Recognition of the sulfur carrier protein CysO by an antibody Fv

The starting design is an antibody Fv that sits with both variable domains against the sulfur carrier protein CysO from Planctomycetia. All structures and binding effects described here are computed rather than measured.

Target sequence: MNLVIPTALRKHCDGRKQIELTASTVGDALEGIAKDYPELHAALIGPDGDVASHINLFVNDQNVRDLSGLQTVAGERDELLIVSALAGG

Starting design: VH: EVQLVESGGGLVQPGGSLRLSCAASGFPSDDSMFHWVRQAPGKGLEWVAYIITDVDYTSYADSVKGRFTISADTSKNTAYLQMNSLRAEDTAVYYCARDLSIYDEESGYVILGGFAYWGQGTLVTVSS VL: DIQMTQSPSSLSASVGDRVTITCRASQSIGYNLAWYQQKPGKAPKLLIYSYNRLQSGVPSRFSGSRSGTDFTLTISSLQPEDFATYYCQQVRSLRTTFGQGTKVEIK

Co-folded model of the target and the binder:
């Protein structure tokens, strides 16, 4: 599973554009970054332990919220895209 | 306010190349997805490509994959579509479009609801 | 990719008629459907997002509904300014797709 990181968050992961992760679910993959990149993890995971409200995570062009959330199954060849969006007013 | 302006359309021979631009203004930098959508004369809408400009991540419709390249210059808030190996069936008006980002109070999340923002379109004609 | 099959391809109706347009998704898209109006020589205009939510400035005579993978746009009382082509769009995937369009002509 390959995590694709937006420029605004790269300050939290030593400037990396991508992080290769070995996990069976989206949630396990994101927990895999918590030890090495705790600030990146905190940017993606909200206070209730779910994906932050202004963050959309996509697996193969589909939002994980439309799938099984953090329990979404993803394989070695899948990409996890981080899209940050803020609603206007 | 919020505006998208396409440019670069014109007449080109089959096998030729053309580069389109989409200049954006009034958008936040964090909302940096661009889509290209085309419409052949008298036909429906066809999605062509998107870019997530912040990560330079791209995806293409099968009909254009390998021939078209979407790119962006974030310092100019501009997306580009490089079209190579053009065919007669690529003749269309090309639109730049961007998503409506909405805070959905029912779910508590920001959602992408559809293309609320479109440019005026630019015509590409591929003809001998 | 998710295919959107739209029907009818065209229709004629009188001012004041109730008009319905249907889209079927090739697989489940949940609520992730948008409707557009397009007039000749103009870019499409977003009417409805999330299958039944009206975009700002859209008259209340427009409404959307869903049954499984079948989606319907309804114009409750057709007005002269409503002659246009209408498109549905799935936004379940970032690789979004459109229906073929429905041309609505006013008699």
């Amino acid at each position: 599973m390959n995590l694709v990181i937006p420029t605004a968050l790269r300050k939290h992961c030593d400037g990396r554009k991508q992080i290769e992760l070995t996990a069976s679910t989206v949630g396990d993959a994101l927990e895999g970054i918590a030890k090495d990149y705790p600030e990146l993890h905190a940017a993606l995971i909200g206070p209730d332990g779910d994906v932050a409200s202004h963050i959309n995570l996509f697996v193969n062009d589909q939002n994980v919220r439309d799938l099984s959330g953090l329990q979404t199954v993803a394989g070695e060849r899948d990409e996890l895209l981080i899209v940050s969006a803020l609603a206007g007013g | 306010e919020v505006q998208l302006v396409e440019s670069g359309g014109g007449l080109v021979q089959p096998g030729g190349s053309l580069r389109l631009s989409c200049a954006a203004s009034g958008f936040p930098s964090d909302d940096s997805m661009f889509h290209w959508v085309r419409q052949a004369p008298g036909k429906g809408l066809e999605w062509v490509a998107y870019i997530i400009t912040d990560v330079d991540y791209t995806s293409y419709a099968d009909s254009v994959k390998g021939r078209f390249t979407i790119s962006a210059d974030t310092s100019k808030n501009t997306a580009y579509l490089q079209m190579n190996s053009l065919r007669a069936e690529d003749t269309a008006v090309y639109y730049c479009a961007r998503d409506l980002s909405i805070y959905d109070e029912e779910s508590g999340y920001v959602i992408l609801g559809g293309f609320a923002y479109w440019g005026q379109g630019t015509l590409v004609t591929v003809s001998s | 990719d998710i295919q959107m099959t739209q029907s009818p391809s065209s229709l004629s109706a009188s001012v004041g008629d109730r008009v319905t347009i249907t889209c079927r998704a090739s697989q489940s898209i949940g609520y992730n459907l948008a409707w557009y109006q397009q007039k000749p020589g103009k870019a499409p205009k977003l009417l409805i997002y999330s299958y039944n939510r009206l975009q700002s400035g859209v008259p209340s005579r427009f409404s959307g509904s869903r049954s499984g993978t079948d989606f319907t746009l309804t114009i409750s009382s057709l007005q002269p300014e409503d002659f246009a082509t209408y498109y549905c769009q799935q936004v379940r995937s970032l690789r979004t797709t459109f229906g073929q369009g429905t041309k609505v002509e006013i008699k």

Numbering is sequential along each chain. Antibody residues are marked VH or VL; unmarked residues belong to CysO.

In CDR-H2, VH Asp54 and VH Val55 cover the stretch from Val4 to Thr7, while VH Tyr57 lies against Leu81 and hydrogen-bonds to Glu79. CDR-H3 reaches Ser53, His54, Arg65 and Ala85. VH Tyr50, VL Leu94 and VL Arg95 gather around Asp61, and VL Asn32 and VL Arg92 engage Asp66. Each mutant is made from, and compared with, the best design so far, called the baseline.

1. The VH Tyr50Trp + VH Tyr57Leu mutant is predicted to bind more weakly than the baseline. The tryptophan makes no lasting contact where tyrosine hydrogen-bonds to Asp61, and the leucine leaves Glu79 and Leu81 for Val4. New salt bridges elsewhere, to Arg10 and Asp66, apparently fail to offset the lost hydroxyl bonds and reduced packing on Pro6. Neither substitution is kept.

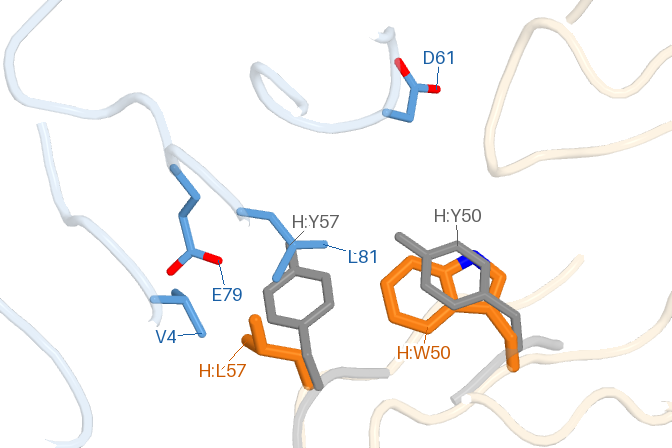
VH Tyr50Trp + VH Tyr57Leu, with old side chains in gray, new ones in orange, and target Val4, Asp61, Glu79 and Leu81 in blue. Here and below, any dashes link polar atoms that lie close in one sampled model; some don't hold up in repeat predictions, and the text doesn't count them.

2. The complex bearing VH Val55Ile + VL Leu94Tyr is expected to be far looser than the baseline complex. The original valine rests on Val4, Ile5 and Pro6, and the leucine on Phe58 and Asp61. Larger side chains might crowd either site, but the mutant cannot be placed reliably, so the cause is unknown. The baseline stands.

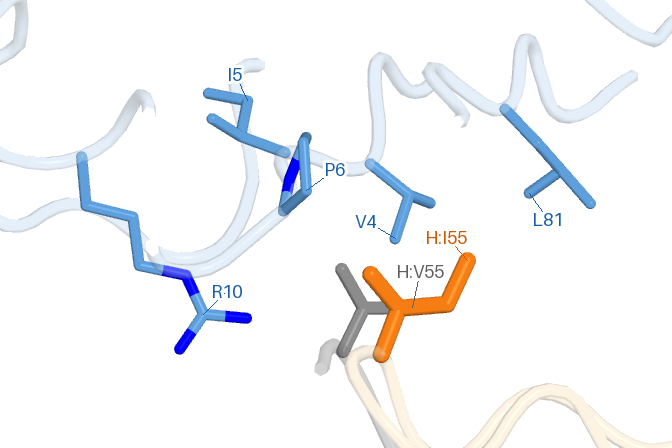
VH Val55Ile with target Val4, Ile5 and Pro6.

3. The computed outcome of VH Val110Tyr + VL Arg92Phe is improved engagement of CysO. The tyrosine preserves the main-chain hydrogen bond with Ser53 and the contacts with His54 and Ala85, though not the bond to Asn56. The phenylalanine gives up a hydrogen bond to the Asp66 backbone but lies across both Gln62 and Asp66, and VH Ser101 now meets Ala85. Broader aromatic surfaces may help at either site. The pair enters the baseline.

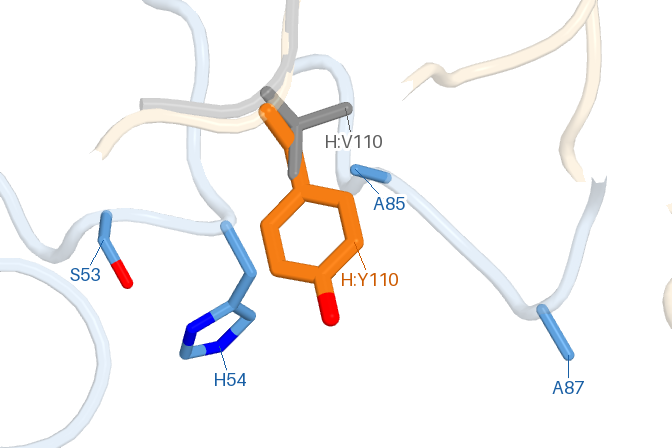
VH Val110Tyr with target Ser53, His54 and Ala85.

4. Against the baseline, VH Tyr57Phe + VL Leu94Gln is modelled as the weaker binder. The phenylalanine retains Leu81, by now the tyrosine's only steady partner, and also touches Glu79. The glutamine reproduces the leucine's contacts, while VH Asp54 loses a backbone hydrogen bond to Thr7. A polar amide may suit Phe58 poorly, although its effect is not isolated. Both substitutions are dropped.

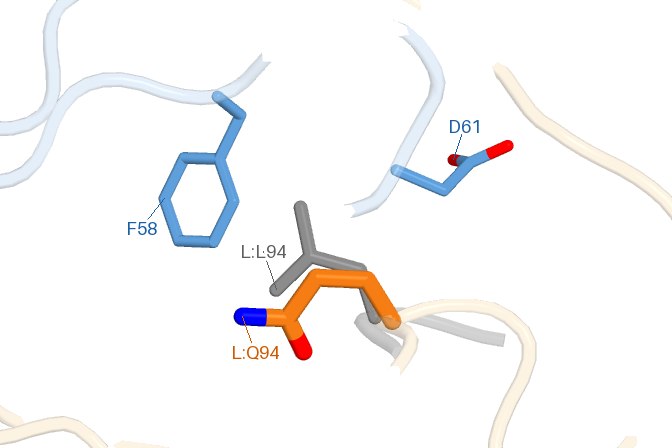
VL Leu94Gln beside target Phe58 and Asp61.

5. VH Leu100Tyr has no appreciable predicted effect on affinity. The leucine has no persistent target contact, and the tyrosine only grazes the terminal Gly89, so the ring probably buries little additional surface. Leucine stays.

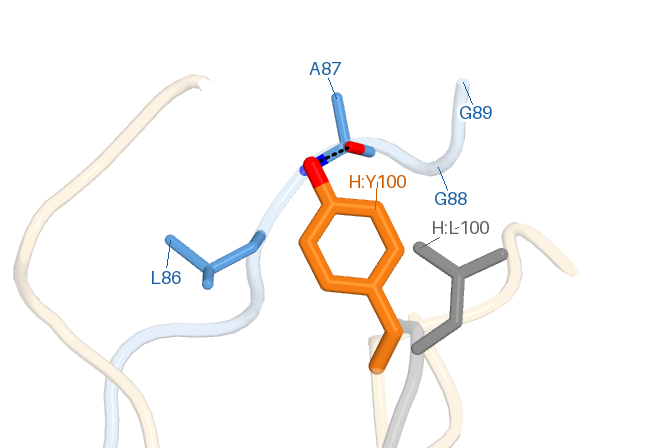
VH Leu100Tyr near target Leu86 through Gly89.

6. The VL Leu94Ile mutant and the baseline are predicted to bind about equally. Both isomers rest on Phe58 and Asp61 and form the main-chain hydrogen bond with Asp61, suggesting that either branching pattern fits. Added contacts, from VH Tyr110 to Leu86 and VL Ser93 to Asp61, bring no evident advantage, and the substitution is not adopted.

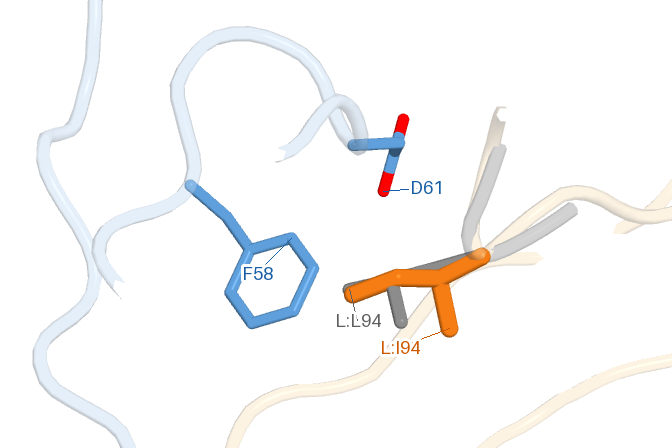
VL Leu94Ile beside target Phe58 and Asp61.

7. With VH Tyr109Asp, the complex is expected to be about as tight as before. The tyrosine lies against Ser53 and Arg65; the aspartate gives up Ser53 and forms a salt bridge with Arg65. The cost of desolvating the charges, together with contacts lost at Thr7 and Phe58, may cancel the gain. Tyrosine is retained.

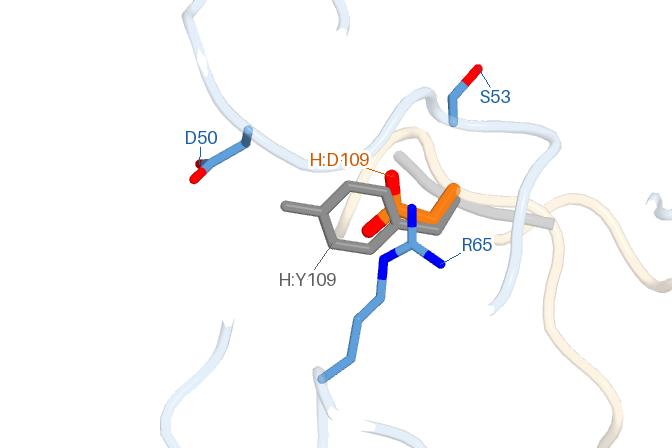
VH Tyr109Asp with target Asp50, Ser53 and Arg65.

8. For VH Tyr57Asn + VL Phe92Trp, the computed result is a loss in binding. The asparagine still touches Leu81, and the tryptophan adds Leu67 to Gln62 and Asp66, so the contacts do not explain the decline. A small amide may simply cover Leu81 less well than a ring. The baseline is unchanged.

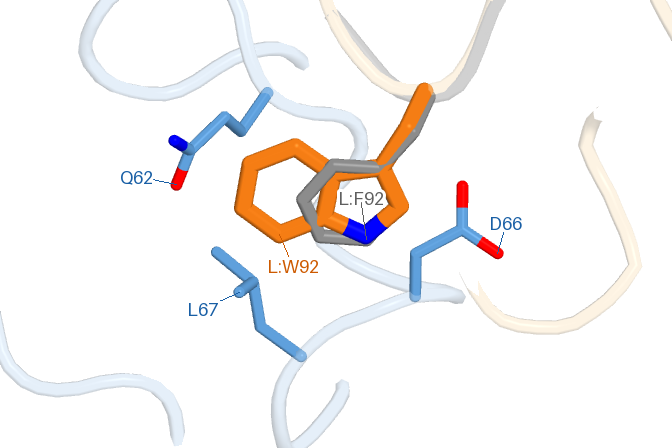
VL Phe92Trp with target Gln62, Asp66 and Leu67.

9. VH Ser101Pro + VL Phe92Val is predicted to be about as good a binder as the baseline. Proline meets Ala85 as serine does, and valine keeps Asp66 but falls short of Gln62. Unless the substitutions offset each other, an aromatic ring is dispensable at VL position 92. Neither is carried forward.

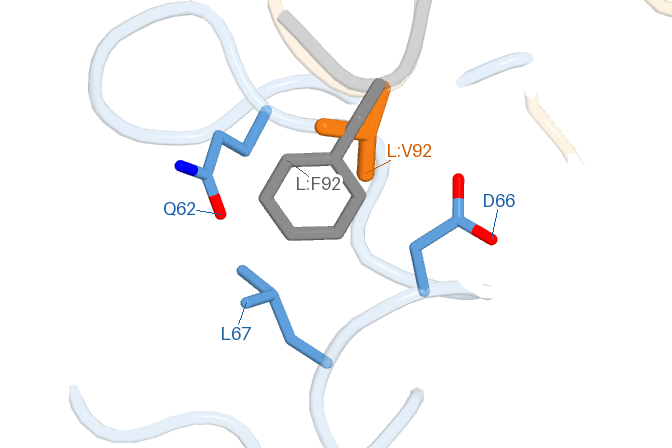
VL Phe92Val with target Gln62, Asp66 and Leu67.

10. The expected effect of VH Tyr57Lys + VL Asn32Ser on affinity is detrimental. The lysine trades packing against Leu81 for a salt bridge with Glu79. The serine maintains the hydrogen bond to Asp66, while VL Arg95 loses touch with Asp61. The ion pair apparently cannot make up for the accompanying changes, and the mutant is set aside.

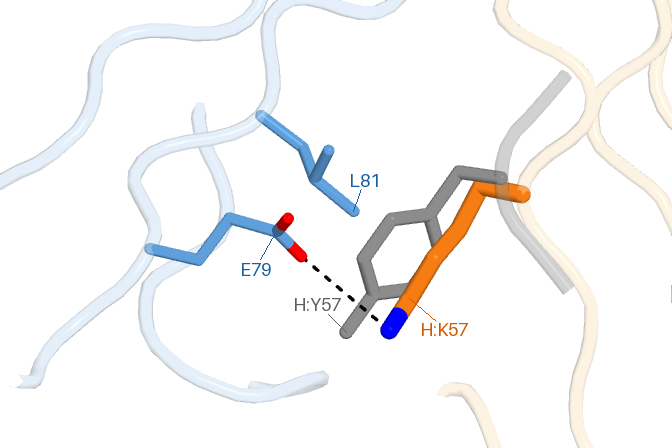
VH Tyr57Lys beside target Glu79 and Leu81.

11. The VH Val55Leu mutant is predicted to bind more tightly than the baseline. Leucine keeps the valine's contacts with Val4, Ile5 and Pro6 and extends to Leu81. Its greater reach probably fills this hydrophobic patch better, outweighing contacts lost between VH Ser101 and Ala85 and between VH Leu112 and Phe58. This mutant becomes the baseline.

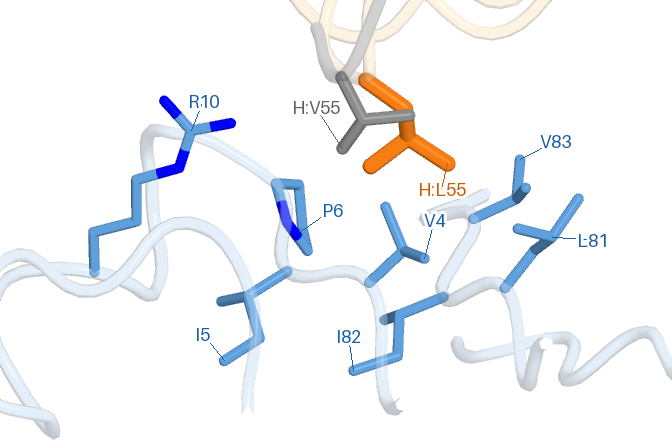
VH Val55Leu among target Val4, Ile5, Pro6 and Leu81.

12. The complex bearing VH Tyr57Arg + VH Ser101Met is modelled as tighter than the baseline complex. The arginine leaves Leu81, pairs with Glu79 and leans on Val4. Where serine only brushes Ala85, the long, flexible methionine spreads over Asn56, Val83, Ser84 and Ala85, and VH Leu112 regains Phe58. Charge pairing, nonpolar burial or both could be responsible. Both substitutions are kept.

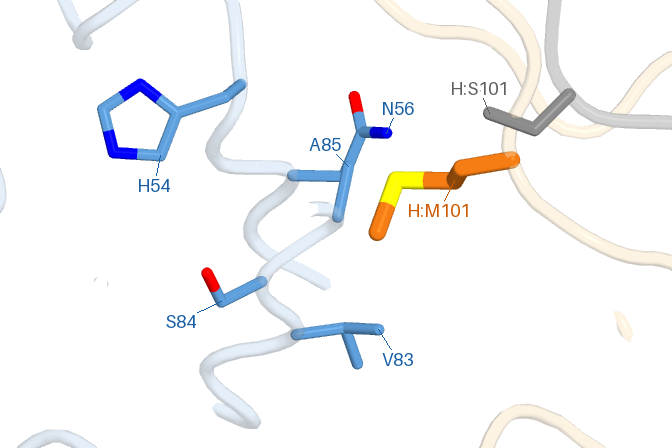
VH Ser101Met with target Asn56, Val83, Ser84 and Ala85.

13. The predicted outcome of VH Leu55Glu + VH Arg57Lys is poorer engagement. The glutamate touches Val4, Pro6 and Leu81 as leucine does, but a carboxylate among nonpolar groups probably pays a desolvation penalty. The lysine preserves the Glu79 salt bridge while shifting from Val4 to Leu81, and may also contribute. The baseline holds.

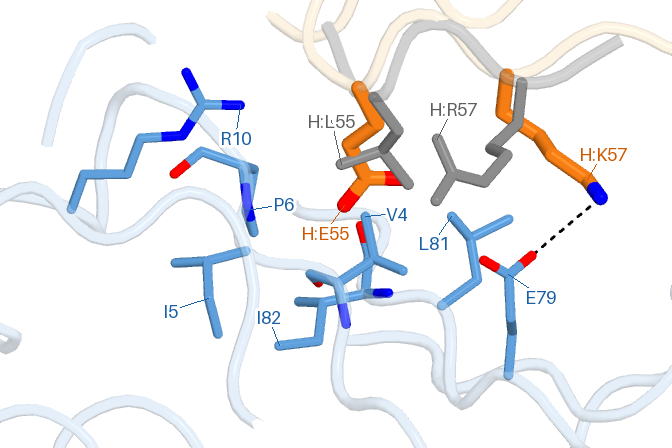
VH Leu55Glu + VH Arg57Lys with target Val4, Pro6, Glu79 and Leu81.

14. Relative to the baseline, VH Leu55Phe + VH Tyr109Ser is computed to be a much weaker binder. The phenylalanine keeps the leucine's current partners and adds Ile5, the serine still meets Ser53 and Arg65, and VH Arg57 loses Val4. These modest changes hardly explain so large a drop; crowding by the new ring or thinner coverage by serine are possibilities. Neither is adopted.

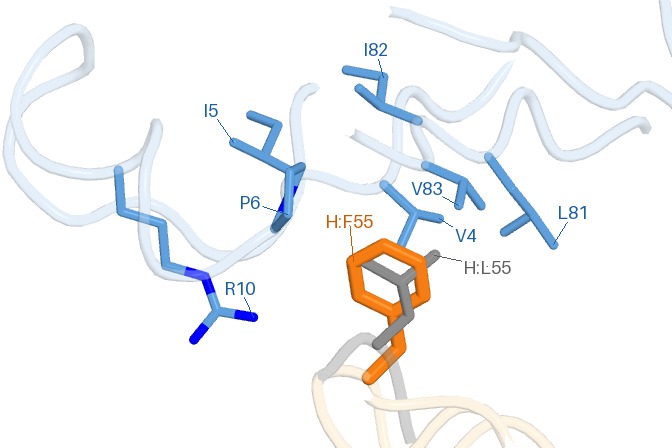
VH Leu55Phe among target Val4, Ile5, Pro6 and Leu81.

15. The modelled effect of VH Arg57Gly + VH Tyr110Met on affinity is strongly detrimental. Glycine forfeits both the Glu79 salt bridge and the Val4 contact, whereas methionine preserves the tyrosine's interactions. VH Met101 also withdraws from Asn56 and Val83, and VH Asp54 loses its bond to the Thr7 backbone. The missing arginine is a plausible cause, though not an isolated one. The mutant is discarded.

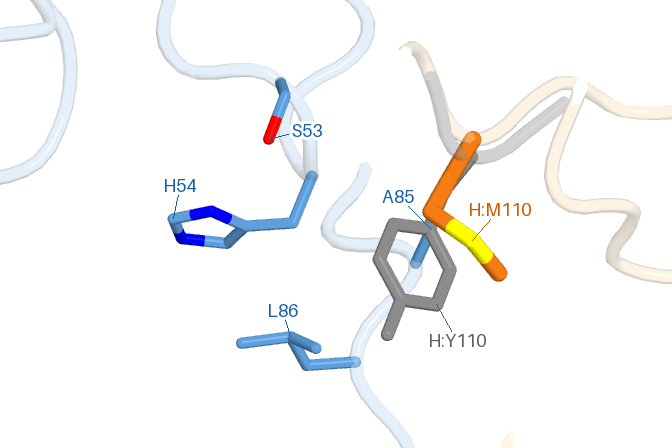
VH Tyr110Met with target Ser53, His54 and Ala85.

The best design is mutant 12, which carries VH Val55Leu + VH Tyr57Arg + VH Ser101Met + VH Val110Tyr + VL Arg92Phe. Its interface is modelled with confidence, and it is predicted to bind far better than the starting design.

Final design: VH: EVQLVESGGGLVQPGGSLRLSCAASGFPSDDSMFHWVRQAPGKGLEWVAYIITDLDRTSYADSVKGRFTISADTSKNTAYLQMNSLRAEDTAVYYCARDLMIYDEESGYYILGGFAYWGQGTLVTVSS VL: DIQMTQSPSSLSASVGDRVTITCRASQSIGYNLAWYQQKPGKAPKLLIYSYNRLQSGVPSRFSGSRSGTDFTLTISSLQPEDFATYYCQQVFSLRTTFGQGTKVEIK

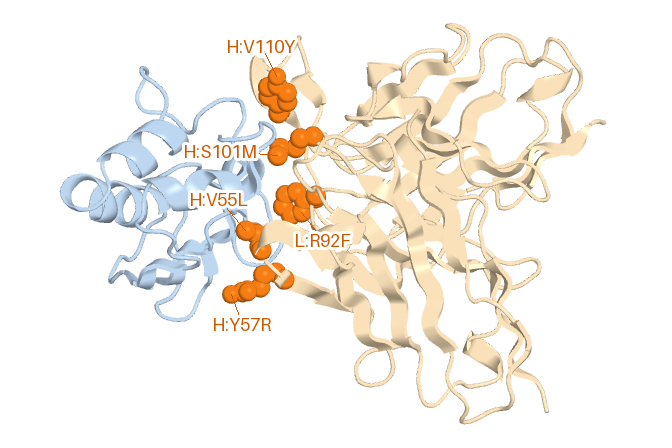
The final complex, with CysO in pale blue, the Fv in pale orange, and side chains that differ from the start as orange spheres.

The predictions favor a binder that covers the nonpolar patches of CysO while satisfying the polar groups around them. The clearest preference is for leucine at VH position 55, against Val4, Pro6 and Leu81, the only gain traced to a single substitution. Paired substitutions support VH Arg57 spanning Glu79 and Val4, VH Met101 along Val83 to Ala85, and VH Tyr110 against His54. Nonpolar side chains of moderate size appear to suit VL positions 92 and 94, and VH position 109 accepts tyrosine or aspartate opposite Arg65.

The favored design also preserves hydrogen bonds from VH Tyr50 to Asp61, VH Asp54 to Thr7 and VL Asn32 to Asp66, along with main-chain pairing at Ser53 and Asp61. On the evidence of double mutants alone, the predictions discourage an acidic or aromatic residue at VH position 55, a small residue or lysine at VH position 57, tryptophan at VH position 50, and glutamine or tyrosine at VL position 94. They give little reason to trade existing packing for a salt bridge alone.